# Fitting a nanobody to a mixed polar and nonpolar site on YtrA

A surface that mixes charged and oily groups poses two problems at once. A binder has to cover the nonpolar side chains while replacing the hydrogen bonds that polar groups lose when water is displaced. The site studied here, on the HTH-type transcriptional repressor YtrA from Lysinibacillus, was of this kind, with methionines and prolines lying among acidic and amide side chains.

Target sequence: MLPIQIDTNSPLLLYMQVGNQLIEQIAKGHIQDNEMLPSIRNMAQDIGINIHTVSKSYRELEKKAIIKMENRLKATVIARSNRRLDETQLHHLELSIKNMIMEAYVMGYSKKQIKQYITKVLDQVQ

Starting nanobody (VHH): EVQLVESGGGVVQPGGSLRLSCVASRIIYRLSVMAWYRQTPGNQRDWLATIDNDDDTGYADSVKGRFTVSRDNAKNTVYLQMNSLRPEDTALYYCRDYSGNYWGQGTLVTVSS

All structures and outcomes were computed, so even the plausible effects on binding are predictions and not measurements. Residues are numbered sequentially along each chain, without an antibody numbering scheme.

In the starting model, the binder's framework residues Tyr37, Arg45 and Trp47 met the target loop between Gln32 and Met36. CDR1 touched target Pro38 and Asn42, CDR2 reached Met36, Arg41, Asn42 and Lys74, and CDR3 contacted Met1, His30, Glu35, Pro38 and Asp46. Each trial made one or two swaps in the template, meaning the best design up to that point.

## Trial 1: Y98W and S99G

Making Y98W and S99G together in CDR3 left predicted binding about the same, and the template stayed. Binder Tyr98 had hydrogen-bonded to target Glu35 and rested against Pro38, while binder Ser99 had bonded to target Asp46. The variant could not be placed reliably, so neither swap's effect could be read.

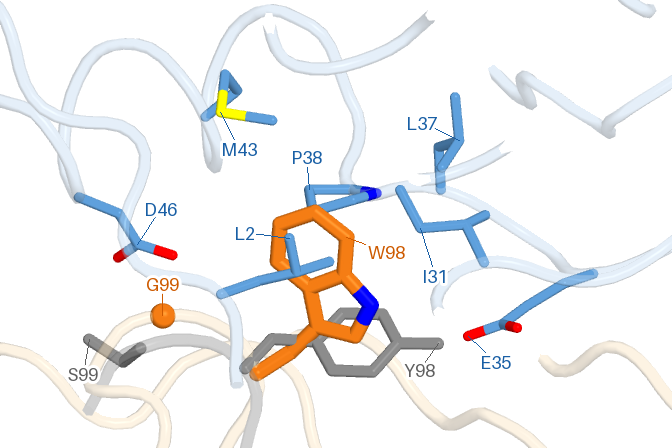
Y98W and S99G near target Glu35, Pro38 and Asp46, with old side chains in gray, new ones in orange and target residues in blue. The close-ups each come from a single predicted structure, whose polar contacts are dashed; the text goes by what most predictions agree on, which may be fewer bonds.

## Trial 2: S99Y

With S99Y alone, the nanobody was predicted to bind more weakly, and the swap was dropped. It replaced the small hydroxyl side chain that bonded to target Asp46 with a bulky phenol. No dependable pose emerged; the ring may have been hard to accommodate among its neighbors in this template.

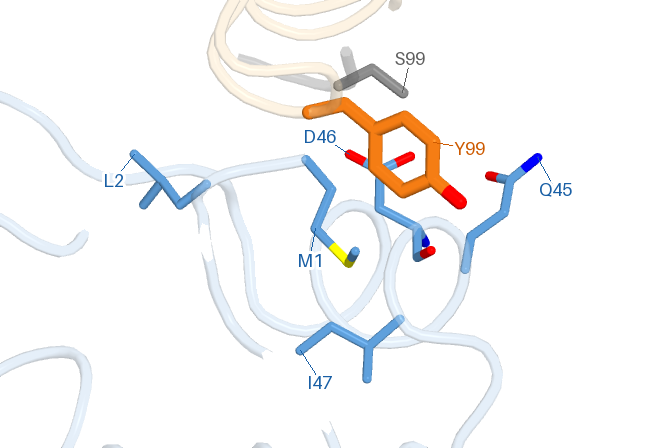
S99Y laid onto the earlier pose, near target Met1, Asp46 and Ile47.

## Trial 3: G58L

G58L in CDR2 brought a predicted loss and was discarded. Binder Gly58 had only grazed target Met36, and the leucine variant's placement was uncertain. Glycine takes little room and permits unusual backbone angles, either of which might have mattered here.

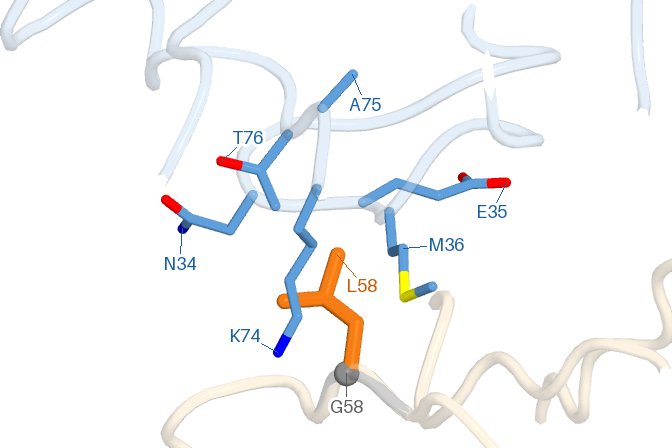
G58L laid onto the earlier pose, near target Met36 and Lys74.

## Trial 4: V33T

V33T in CDR1 gave a predicted gain and became the template. Binder Val33 had lain against target Pro38 and Asn42. Threonine, similar in shape but with a hydroxyl replacing one methyl, kept the Pro38 contact, while binder Ser99 lost its bond to target Asp46. These contacts did not explain the gain.

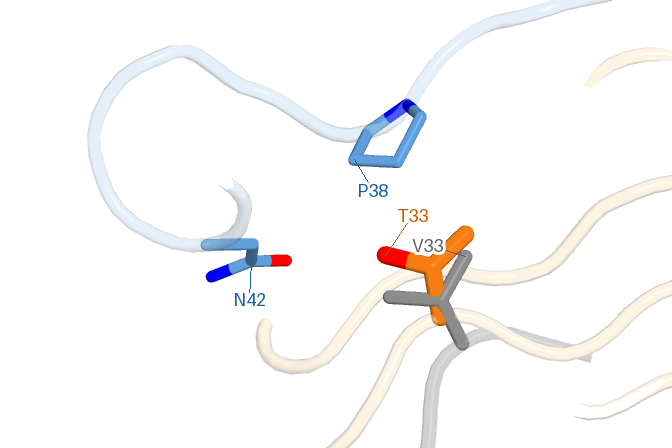
V33T beside target Pro38 and Asn42.

## Trial 5: T57N and G58Y

The variant carrying T57N and G58Y was predicted to bind far more weakly and was set aside. Binder Thr57 had made a backbone hydrogen bond to target Lys74, and Gly58 had skimmed target Met36. Crowding by tyrosine would agree with the leucine result, but there was no reliable pose, and asparagine could also have contributed.

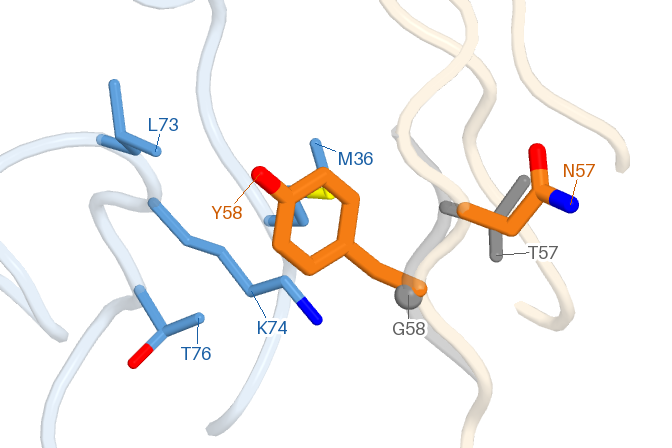
T57N and G58Y laid onto the earlier pose, near target Met36 and Lys74.

## Trial 6: S32H and R96H

S32H with R96H made no appreciable difference to predicted binding, so the template stood. Binder Arg96 had formed a salt bridge with target Glu35 and bonded to the backbone of His30; the shorter, usually uncharged histidine held no lasting contact. Binder residue 32 went from brushing target Asp46 to brushing His92. Because the pose had changed, the tie did not show that arginine was dispensable in the original one.

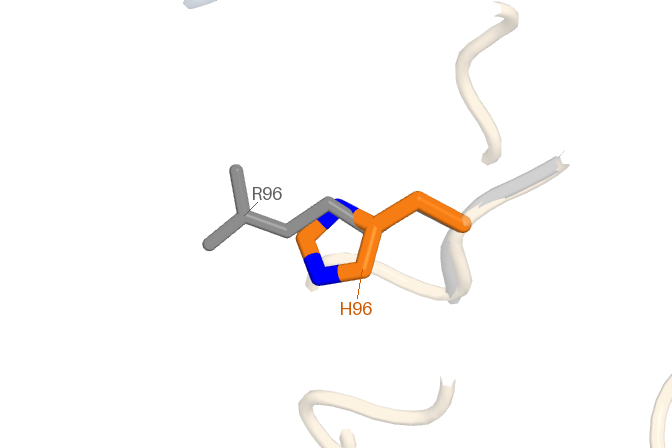
R96H with the old binder laid onto the new pose, where no target residue is close enough to be drawn.

## Trial 7: Y98N

A large predicted loss followed Y98N, which was rejected. The binder's tyrosine had offered a hydroxyl to target Glu35 and a ring to Pro38. Asparagine can hydrogen-bond too, but probably lacked the reach and broad surface needed, although the variant's pose was too uncertain to confirm this.

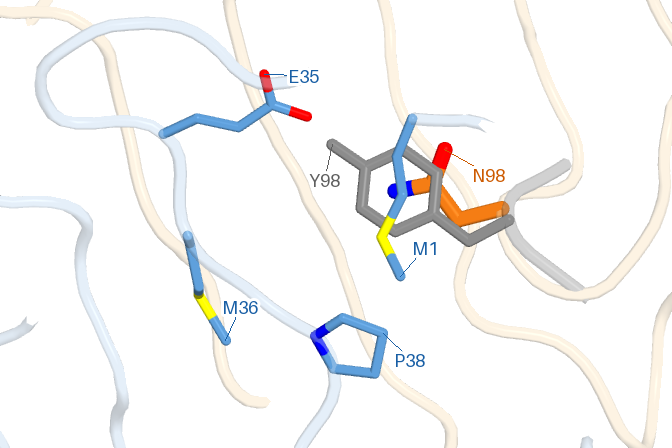
Y98N near target Glu35 and Pro38.

## Trial 8: D52R

D52R in CDR2 was also predicted to bind much more weakly and was not kept. Binder Asp52 had sat against target Met36. No trustworthy pose was found for the arginine variant, whose greater length, or positive charge near target Lys74, may have been a poor fit.

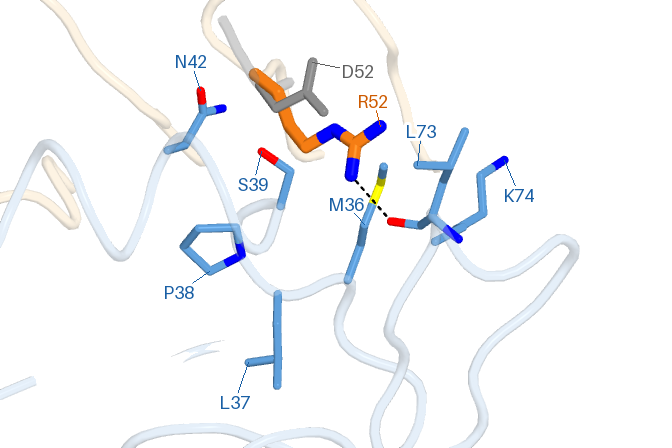
D52R near target Met36, Ser39 and Lys74.

## Trial 9: D56N

After D56N, the nanobody was predicted to bind more tightly, and this became the template. The CDR2 swap removed a negative charge with little change in shape. Both side chains made only glancing contact with target Met36, so the contacts left the gain unexplained.

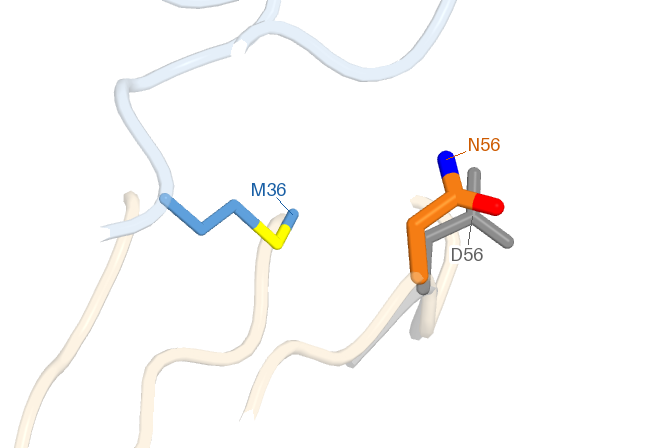
D56N beside target Met36.

## Trial 10: G58Y and Y98F

Combining G58Y with Y98F produced a large predicted loss, and neither was retained. Binder Gly58 had lain at the edge of target Met36 and Lys74. Binder Tyr98 had touched target Met1 and Pro38 and bonded to Glu35 through the hydroxyl that phenylalanine lacks. With no credible pose, the missing hydroxyl could not be separated from the added bulk at 58.

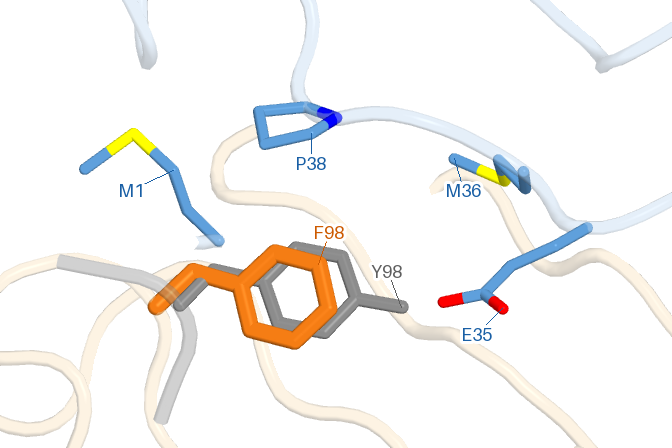
Y98F laid onto the earlier pose, near target Met1, Glu35 and Pro38.

## Trial 11: D55G and S99F

D55G and S99F yielded a predicted gain, and both entered the template. Binder residue 55 had no stable target contact before or after. Binder Ser99 had touched only target Asp46, whereas phenylalanine also reached Ile47. Elsewhere, binder Tyr37 gained contact with target Glu35, while Ser32 and Thr33 lost hydrogen bonds to target Asp46 and Asn42. Covering nonpolar Ile47 plausibly helped, but so might the change in charge or flexibility at 55.

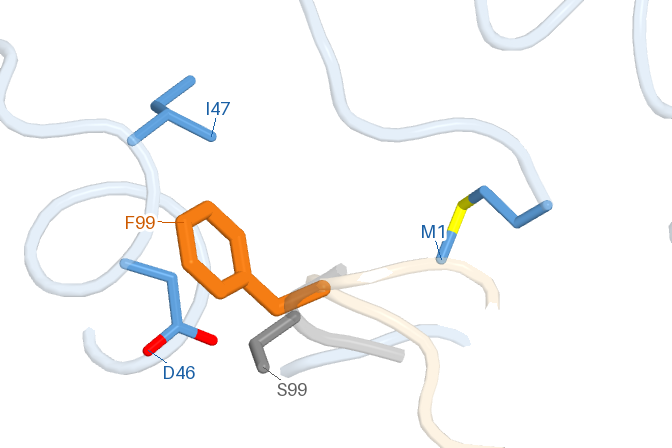
S99F near target Met1, Asp46 and Ile47.

## Trial 12: T33S and R96S

Predicted binding weakened sharply with T33S and R96S, and the template was unchanged. Binder Thr33 had rested on target Pro38, and binder Arg96 had bonded to the backbone of target His30. The serines removed a methyl group and a long charged arm. Either deletion could have mattered, and the variant could not be positioned with confidence.

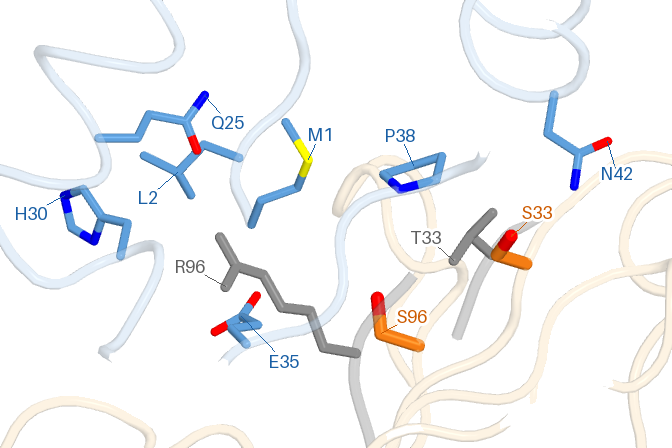
T33S and R96S near target His30, Glu35 and Pro38.

## Trial 13: Y98W and F99Y

The nanobody with Y98W and F99Y was predicted to bind more tightly and became the template. Binder Tyr98 had touched target Pro38 and bonded to Glu35 and the Met36 backbone. Tryptophan gave up the Met36 bond but kept the other contacts and spread onto Met1, Ile31, Leu37 and Met43. Binder Tyr99 kept phenylalanine's contacts with target Asp46 and Ile47, added Pro3 and Ile4, and bonded to the Ile4 backbone.

The binder's Ser32 and Thr33 regained their hydrogen bonds, and its Arg96 traded target His30 for a salt bridge with Glu35. Wider nonpolar coverage was a likely benefit, though neither swap was isolated. Both residues had appeared earlier without a predicted gain, suggesting that their value depended on the surrounding sequence.

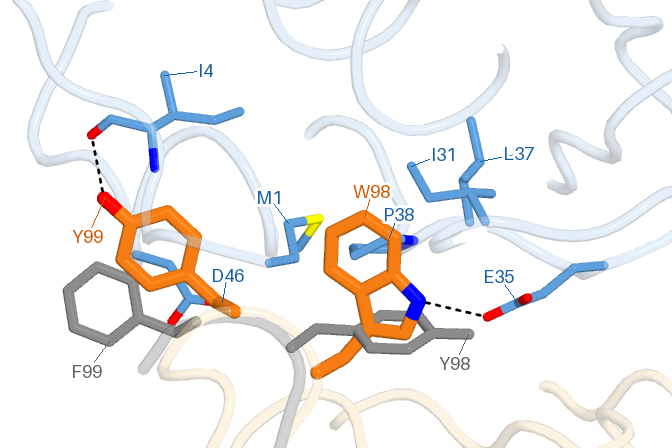
Y98W and F99Y among target Met1, Ile4, Ile31, Glu35, Pro38 and Asp46.

## Trial 14: N56E and G58F

N56E with G58F led to a large predicted loss and went no further. Both original binder residues had lightly touched target Met36, with Gly58 also near Lys74, and the variant had no reliable placement. Restoring a negative charge at 56 and adding bulk at 58 both ran against earlier results, so either could have been responsible.

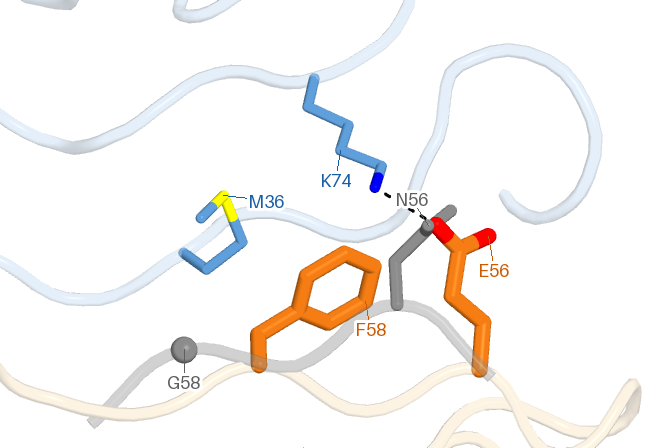
N56E and G58F near target Met36 and Lys74.

## Trial 15: G58S and Y99S

With G58S and Y99S, predicted binding was far weaker, and the pair was discarded. Binder Ser99 retained only target Asp46, giving up Pro3, Ile4 and Ile47, although Trp98 picked up Pro3. Binder Ser58 pressed against target Met36, while binder Trp47 and Thr50 lost, respectively, their contact and backbone bond with that residue. The bond from binder Ser32 to target Asp46 also disappeared. Removing the ring and crowding Met36 were both plausible causes.

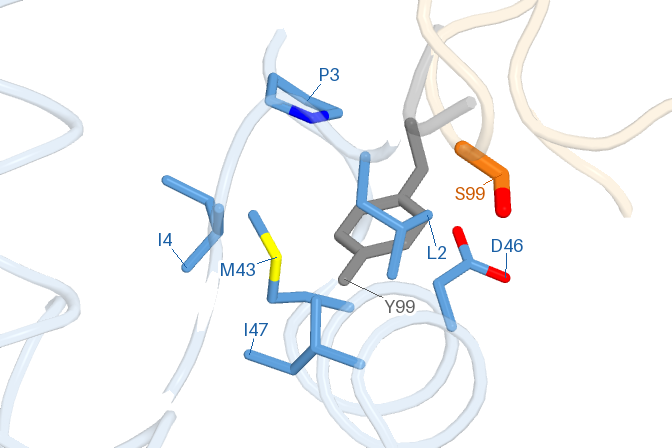
Y99S near target Pro3, Ile4, Asp46 and Ile47.

## Trial 16: N53Y and G100P

N53Y and G100P delivered a predicted gain and were carried into the template. Binder residue 53 kept its backbone hydrogen bond to target Asn42. Binder Gly100 had skimmed target Pro3, and proline also brushed Met1 and Leu2.

The larger changes lay next door. Binder Trp98 gained target Pro3 and Leu22 while losing Met1, Leu37 and its Glu35 bond, and binder Tyr99 gained target Leu2. Proline restricts the backbone and may have reseated the two rings, but the swaps were not tested separately.

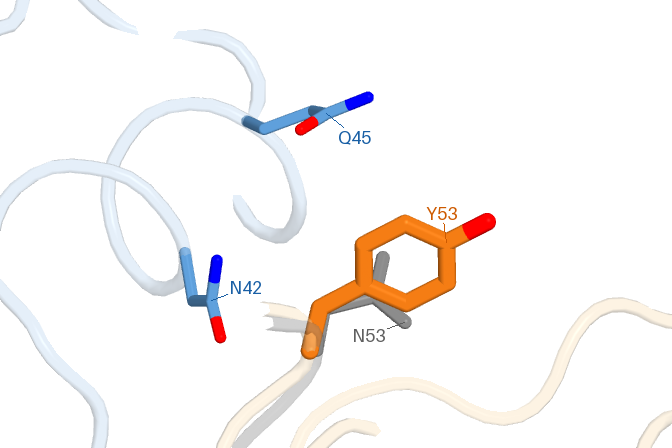
N53Y near target Asn42 and Gln45.

## Trial 17: D52Y

D52Y caused a large predicted loss and was rejected. Binder Asp52 had touched only target Met36; tyrosine added Leu37, Pro38, Ser39 and Lys74 and bonded to the backbones of Leu37 and Ala75. Binder Asn56 and Trp98 also gained contacts, but Tyr53 lost its backbone bond to target Asn42. The richer contacts did not account for the outcome. Together with D52R, it suggested that this position needed a small side chain, a negative charge, or both.

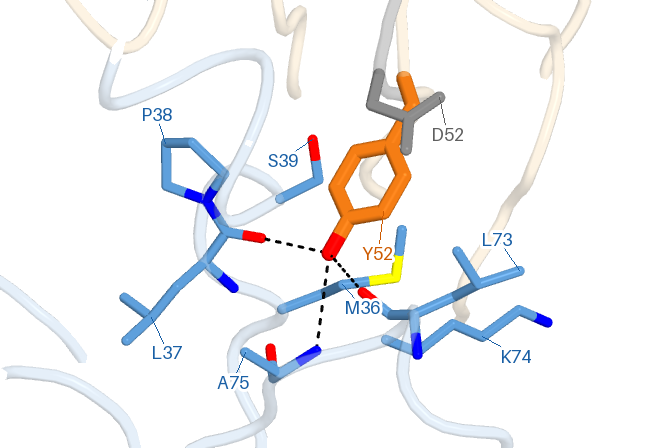
D52Y among target Met36, Leu37, Pro38, Ser39, Lys74 and Ala75.

## Trial 18: T50I

The T50I variant, changed in CDR2, was predicted to bind much more weakly and was not adopted. Binder Thr50 had both touched target Met36 and hydrogen-bonded to its backbone; isoleucine could only touch it. Binder Tyr99 regained a bond to the target's Ile4 backbone, but Asp52, Trp98 and Asn101 lost their links to target Met36, Leu22 and Met1, respectively. The hydroxyl probably mattered because even a nonpolar residue has a polar backbone to satisfy.

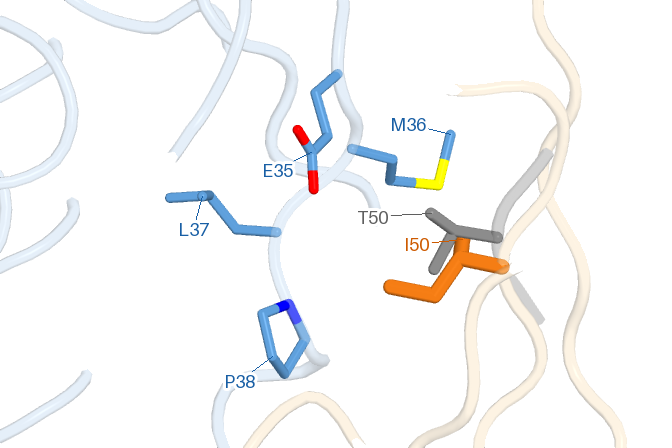
T50I beside target Glu35, Met36, Leu37 and Pro38.

## The resulting design

The best design came from trial 16 and differed from the start by V33T, N53Y, D55G, D56N, Y98W, S99Y and G100P. It was predicted to bind far more tightly than the starting nanobody, with a confidently modelled interface.

Final sequence: EVQLVESGGGVVQPGGSLRLSCVASRIIYRLSTMAWYRQTPGNQRDWLATIDYDGNTGYADSVKGRFTVSRDNAKNTVYLQMNSLRPEDTALYYCRDWYPNYWGQGTLVTVSS

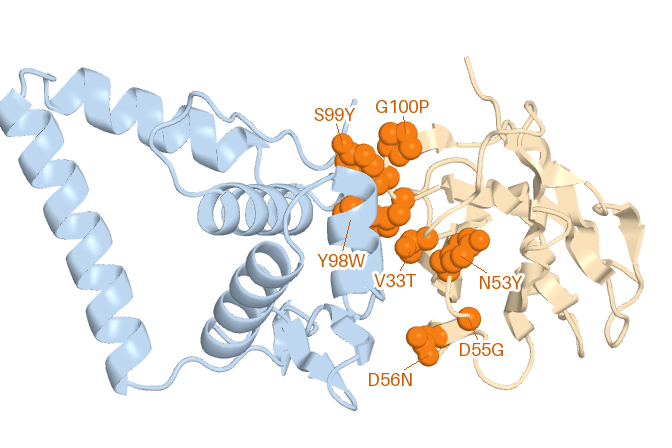
The whole final complex, with the target in pale blue, the binder in pale orange and side chains that differ from the start as orange spheres.

## What this target wants from a binder

The predictions favored large aromatic side chains in CDR3, at least in the later templates. Binder Trp98 covered target Pro3, Leu22, Ile31, Pro38 and Met43, while Tyr99, followed by a proline, covered Leu2, Pro3, Ile4, Asp46 and Ile47.

Around these rings, the models favored well-placed polar groups. Binder Thr50 bonded to the target's Met36 backbone, Thr33 to Asn42, Ser32 to Asp46, and Tyr37 and Arg96 to Glu35. Binder Arg45, Trp47, Tyr53 and Thr57 added backbone hydrogen bonds to target Gln32, Asn42 and Lys74, though the framework positions were never varied.

Near target Met36, the predictions favored compact binder residues: threonine at 50, aspartate at 52, neutral asparagine at 56 and glycine at 58. They argued against losing the hydroxyl at 50, adding bulk at 52 or 58, and shrinking the rings at 98 or 99, with the caution that several of those swaps were tried only in pairs.